Side-chain changes in an antibody Fv modelled against a gas vesicle protein

The target was a Streptomyces gas vesicle protein of the GvpL/GvpF family, or possibly one domain of it: MTEVITYAYAVARDTDGVLEAELSGLPGVADAPVHLVHTRHCDDEVAAASPVPAQDFQEAALRTHLEDLDWLESVARAHHRVIEALAARTTVLPLRLATVVAA

The starting binder was an antibody Fv with these heavy and light variable domains: VH: EVQLVQSGAEVKKPGESLRISCKGSGYSINGIFIEWVRQMPGKGLEWMGDILLQISLTNYSPSFQGHVTISADKSISTAYLQWSSLKASDTAMYYCARSTILDDGILEYWGQGTLVTVSS VL: DIVMTQTPLSLPVTPGEPASISCKSSQSLEDPFSDTNELTWYLQKPGQSPQLLIYWASNRYSGVPDRFSGSGSGTDFTLKISRVEAEDVGVYYCQNTLSAVSTFGQGTKLEIK

Co-folded model of the target and the binder:
Amino acid sequence: MTEVITYAYAVARDTDGVLEAELSGLPGVADAPVHLVHTRHCDDEVAAASPVPAQDFQEAALRTHLEDLDWLESVARAHHRVIEALAARTTVLPLRLATVVAA
Amino acid sequence: EVQLVQSGAEVKKPGESLRISCKGSGYSINGIFIEWVRQMPGKGLEWMGDILLQISLTNYSPSFQGHVTISADKSISTAYLQWSSLKASDTAMYYCARSTILDDGILEYWGQGTLVTVSS
Amino acid sequence: DIVMTQTPLSLPVTPGEPASISCKSSQSLEDPFSDTNELTWYLQKPGQSPQLLIYWASNRYSGVPDRFSGSGSGTDFTLKISRVEAEDVGVYYCQNTLSAVSTFGQGTKLEIK
Repeated sequence: MTEVITYAYAVARDTDGVLEAELSGLPGVADAPVHLVHTRHCDDEVAAASPVPAQDFQEAALRTHLEDLDWLESVARAHHRVIEALAARTTVLPLRLATVVAA
Repeated sequence: EVQLVQSGAEVKKPGESLRISCKGSGYSINGIFIEWVRQMPGKGLEWMGDILLQISLTNYSPSFQGHVTISADKSISTAYLQWSSLKASDTAMYYCARSTILDDGILEYWGQGTLVTVSS
Repeated sequence: DIVMTQTPLSLPVTPGEPASISCKSSQSLEDPFSDTNELTWYLQKPGQSPQLLIYWASNRYSGVPDRFSGSGSGTDFTLKISRVEAEDVGVYYCQNTLSAVSTFGQGTKLEIK
């Protein structure tokens, strides 16, 4: 019940490793912390991401939550808030809303 | 059966306003994006932007930001593309297409297109 | 924005011969946490709306003949037709479906010569 999966916001380059401090205290989707995680493609490519409850964000749960407008608006606002905070600091590639990766 | 039916062809003069529509049927609006694609005569496809119908959340290509308005009336499952002042360069075929939030922007269903002609 | 570059832009083919279309992106289309590549292929036959062919770089959409195949990862993708048929005539487009701002390639016009 406490299993988490990854919610991804954006991709960026962070060769200096200082960008994560700029995200300190920024609440993400589901009030989760926002972190930079290295992607699988190259060393300096990072994704801004949050750990989110699998019970709320796995595909079956998402289908149910998409009927809840307040929930959907809260996810969209948090998604855009994180992207705006990153874009104020660096060039980012925003990802589509509700980009999640299981396990 | 999923269908997207677009409003009919338009012939306009520069400076006129226009709103074209894309009405969907055969699906719940939950998690549905309607995406707009321009095709100028003899040219390729250009993504213009999209709207998440449930909450009217829009996203625009930088090339079209400020030049068109995307909107929706979710009570009738309809998305709109609108110009406040048409230019001759707006002459094109305009398609709507549907994706879902869960399908990562894959455009499985397309409307028949609306031909817009803007000439003096 | 991610720039999508298709080559060739024009592809005359003799029926029964193979065809290959390249699509290159200015940034990786790989999902940050999986092996999924968010690259989609469409065919627009003359006078028709575009139709979905391939999603996630290599998955054929329902009803698409198995002579169509997609491959590639990261920034470099290919659509192949093993034996071109007359009904394959049209313009082929790749699309970035990873980022919030989506982009199409310029299109490749496939013609029978």

Residues are numbered sequentially along each chain, not by an antibody scheme. The heavy chain lay against a helical surface of the target that included L62, R63, L66, L69 and L72, and reached target loop residues R96 to A98. The light chain met target L93 to L95, strand residues such as V37 and A47, and a polar loop bearing R40 and H41. All structures and outcomes were computed, with each verdict resting on a model's score for the interface rather than on an experiment. Each variant was compared with its parent, the best design up to that point.

Changing L to Y at position 57 of the heavy chain, in CDR-H2, was predicted to be beneficial, and the variant became the parent. The leucine had rested against target H80, whereas the tyrosine lay against target A76 and L97. The larger ring probably helped by spanning a helix and a neighbouring loop.

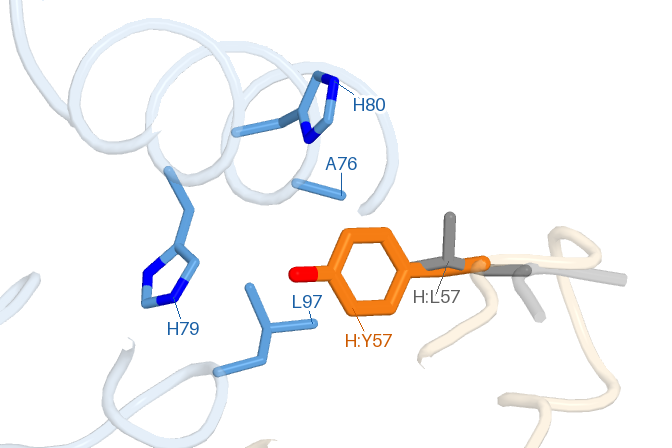
Heavy L to Y at position 57 near target A76, H79, H80 and L97, with the old side chain gray, the new one orange and the target residues blue. Each close-up shows one of several predicted models, with close polar atoms joined by dashes; a bond that most other predictions lack is treated as absent in the text.

A variant with T to Y at position 100 of the heavy chain was superior by the score and was carried forward. In this CDR-H3 position, threonine had made no consistent contact. Tyrosine hydrogen-bonded to target R63 and packed against both R63 and L66, suggesting that its longer reach and polar-tipped ring put an idle position to use.

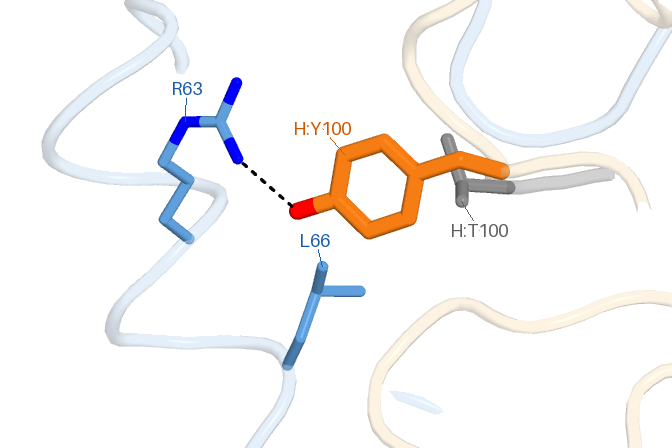
Heavy T to Y at position 100, with target R63 and L66.

In the light chain, A to I at position 100 was predicted to be neutral and was not kept. This CDR-L3 residue retained its packing and backbone hydrogen bond with target P94. Isoleucine also reached target L95, and heavy D50 gained a salt bridge to target R96, but the additions brought no evident advantage.

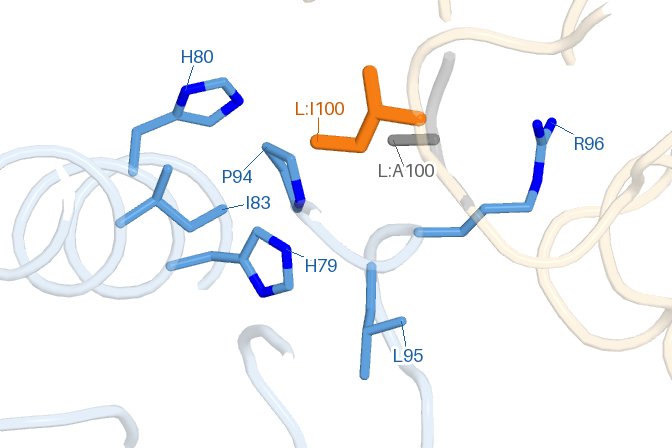
Light A to I at position 100, with target P94, L95 and R96 among its neighbours.

The change of D to L at position 104 of the heavy chain scored level with the parent, which was retained. Aspartate had formed a salt bridge with target R96, while leucine only grazed target R96, A98 and T99. That bridge appeared dispensable, perhaps because heavy E35 also paired with the arginine.

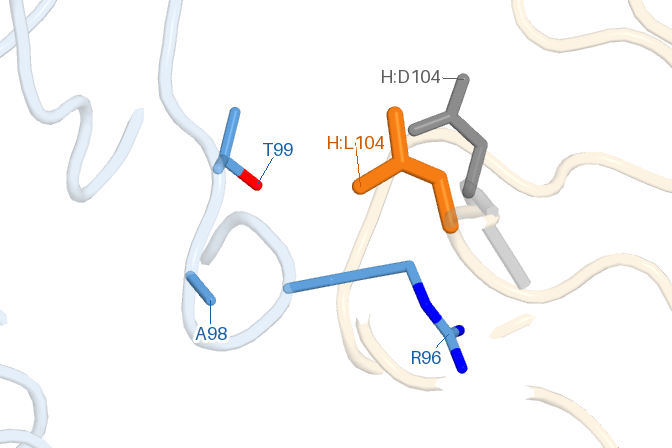
Heavy D to L at position 104, with target R96, A98 and T99.

Also in CDR-H3, L to M at position 107 of the heavy chain was predicted to be harmless but was not adopted. Neither side chain engaged the target steadily, and a few contacts gained elsewhere made no appreciable difference.

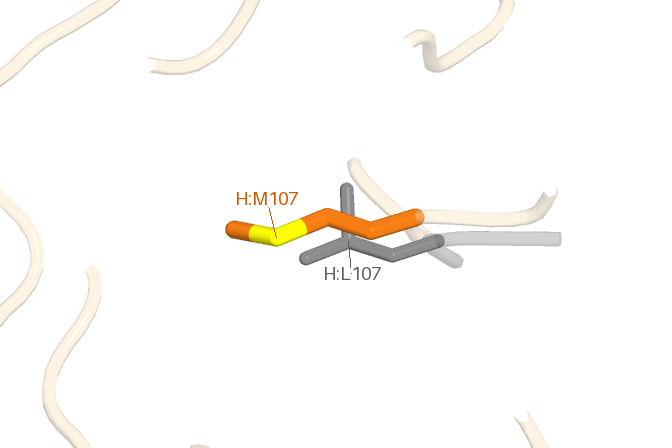
Heavy L to M at position 107, with no target residue near enough to draw.

Changing L to A at position 98 of the light chain was neutral by the score, so the parent stood. Leucine had packed against target L95 and made a backbone hydrogen bond to target R96; alanine merely brushed L95. CDR-L1 meanwhile traded contacts with target A8, A47 and A49 for others along T39 to H41, which may have compensated.

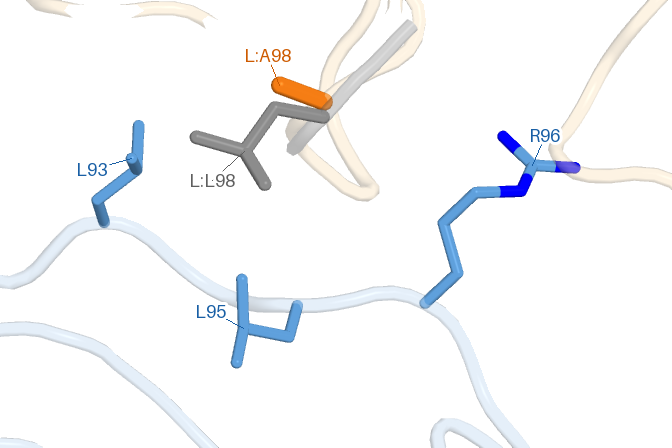
Light L to A at position 98, with target L93, L95 and R96.

The change of G to N at position 31 of the heavy chain, in CDR-H1, was predicted to be strongly deleterious and was discarded. Glycine had scarcely met target L66, and asparagine packed against it. However, heavy Y100 lost its packing against target R63 and L66, and heavy I101 lost target A98. The added side chain seemed to gain its contact at the expense of CDR-H3.

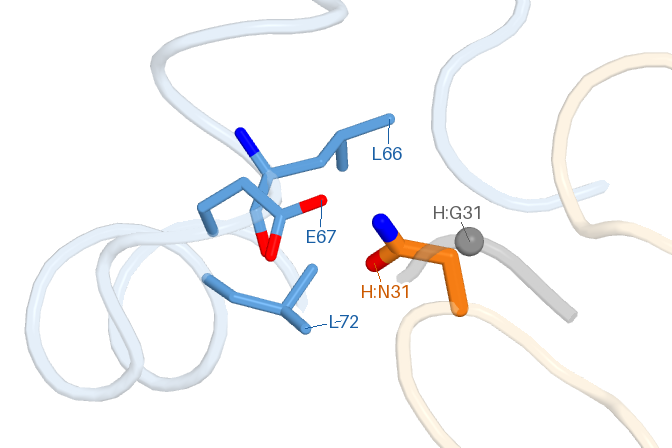
Heavy G to N at position 31, with target L66, E67 and L72.

A variant with G to K at position 31 of the heavy chain was far inferior by the score and was dropped. Lysine formed a salt bridge with target E67, which glycine could not offer, yet the same CDR-H3 packing disappeared. A complementary charge apparently could not repay that disturbance.

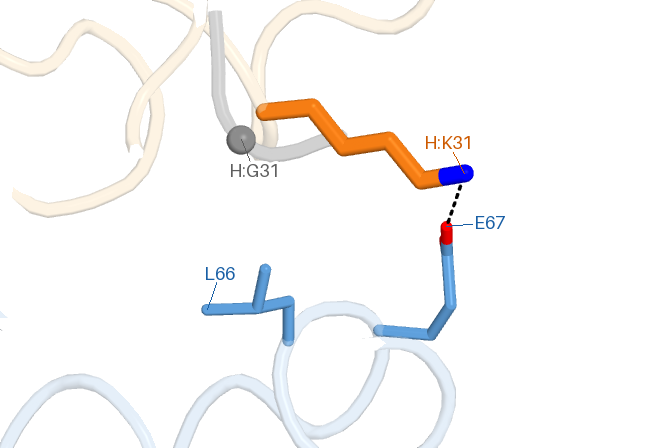
Heavy G to K at position 31, with target L66 and E67.

In the light chain, L to N at position 98 was predicted to be neutral and was set aside. Asparagine only skimmed target L93 and L95, giving up the leucine's firmer contacts, while light S99 gained a hydrogen bond to the backbone of target P94. Together with the alanine result, this suggested that hydrophobic bulk was unnecessary here.

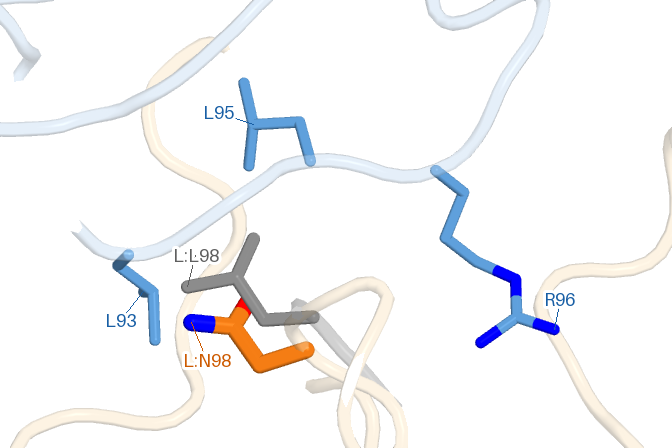
Light L to N at position 98, with target L93, L95 and R96.

Changing S to P at position 28 of the light chain left the score about the same and the parent in place. Proline still lay against target H41 but lacked the serine's hydrogen bond to it. Light E30 acquired such a bond, a possible substitute, while losing its salt bridge to target R40.

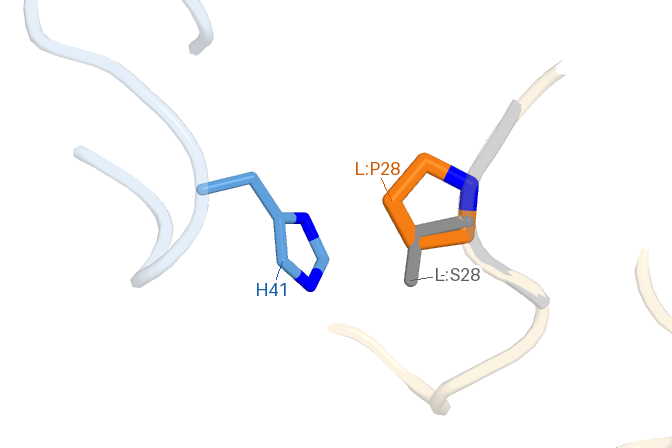
Light S to P at position 28, with target H41.

The change of I to Y at position 55 of the heavy chain was predicted to destabilize the complex and was rejected. Isoleucine had covered target L72 and E73, whereas tyrosine lay farther along the helix, on E73 and A76. Heavy L102 also lost contact with target R63. The branched aliphatic side chain probably fitted the hydrophobic surface at target L72 better than the ring did.

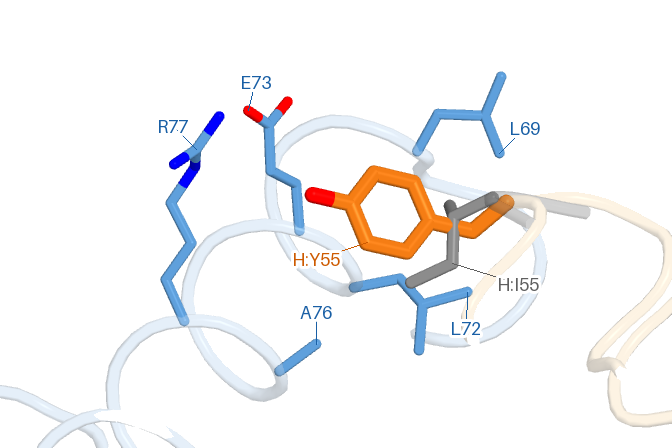
Heavy I to Y at position 55, with target L69, L72, E73, A76 and R77.

Introducing G to T at position 31 of the heavy chain was predicted to be harmful, and glycine was kept. Unlike glycine, threonine packed against target L66 and hydrogen-bonded to its backbone. Heavy Q54 lost its own bond to that backbone and its contact with target L72, and heavy Y100 again came off L66. All three replacements thus cost this tyrosine contact, which pointed to crowding.

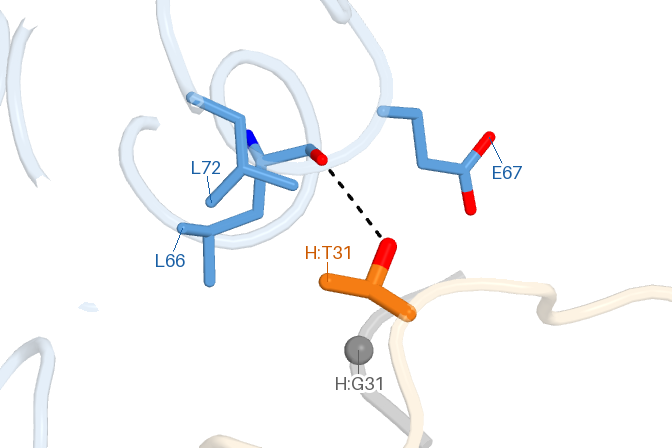
Heavy G to T at position 31, with target L66, E67 and L72.

A variant with Y to F at position 57 of the heavy chain was neither superior nor inferior by the score, so tyrosine stayed. Phenylalanine preserved the contacts with target A76 and L97 and added H80. The earlier gain at this position therefore probably came from the ring rather than the hydroxyl.

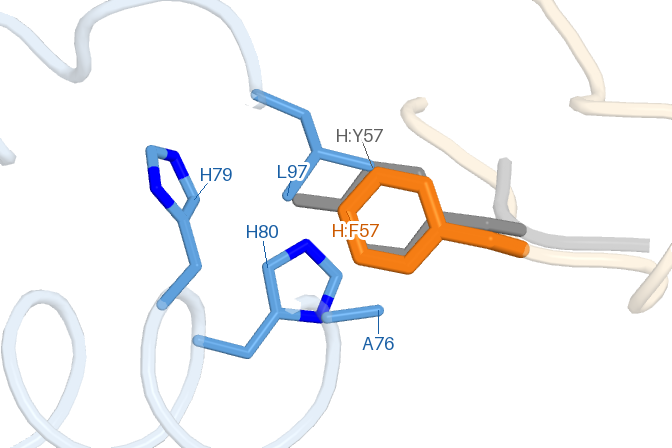
Heavy Y to F at position 57, with target A76, H79, H80 and L97.

Shortening I to V at position 101 of the heavy chain was predicted to be harmless, though it was not carried forward. Valine held on to target L66 and L97 but no longer reached A98, so that contact alone appeared to matter little.

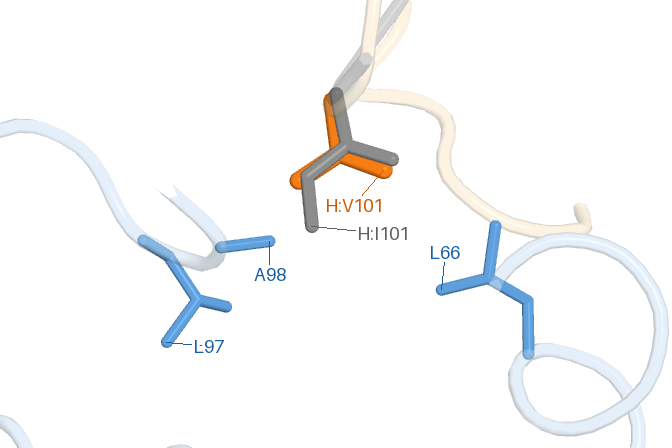
Heavy I to V at position 101, with target L66, L97 and A98.

Changing D to I at position 31 of the light chain, in CDR-L1, was predicted to be helpful and was kept. Aspartate had only grazed target V101, and isoleucine was similarly peripheral to target T99 and V101. Light S99 gained a hydrogen bond to the backbone of target P94, while light F33 lost target A8 and V101. Removing a charge beside a nonpolar residue may have helped, but the contacts did not clearly explain the result.

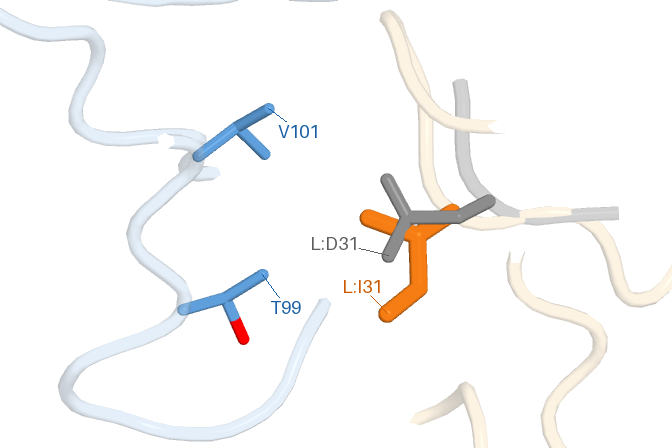
Light D to I at position 31, with target T99 and V101.

The best design overall combined heavy Y57, heavy Y100 and light I31: VH: EVQLVQSGAEVKKPGESLRISCKGSGYSINGIFIEWVRQMPGKGLEWMGDILLQISYTNYSPSFQGHVTISADKSISTAYLQWSSLKASDTAMYYCARSYILDDGILEYWGQGTLVTVSS VL: DIVMTQTPLSLPVTPGEPASISCKSSQSLEIPFSDTNELTWYLQKPGQSPQLLIYWASNRYSGVPDRFSGSGSGTDFTLKISRVEAEDVGVYYCQNTLSAVSTFGQGTKLEIK

It was far superior to the starting Fv by the score, and its interface was predicted with confidence.

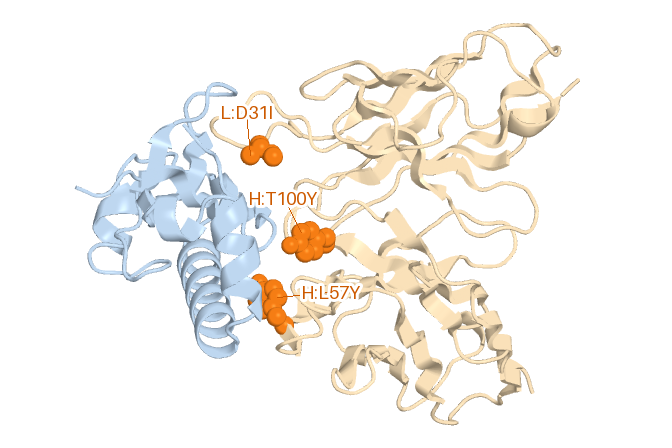
The whole final complex, with the target pale blue, the binder pale orange and the side chains that differ from the start as orange spheres.

Against this target, the predictions favored hydrophobic cover of the helical surface and adjoining loop. This meant an aromatic ring at heavy 57 between target A76 and L97, tyrosine at heavy 100 against target R63 and L66, and branched aliphatic residues at heavy 55 and 101. They also preferred isoleucine to aspartate at light 31. The modelled interface further rested on light P32 and F33 over the target strands, and on acidic partners for target R96 (heavy E35) and R40 (light E30 and D35), although these positions were never varied. Heavy 104 and 107 and light 28, 98 and 100 tolerated the changes tried without benefit. The predictions argued against tyrosine at heavy 55 and, most strongly, against replacing glycine at heavy 31, where every side chain tried made contacts of its own but cost its neighbours some of theirs.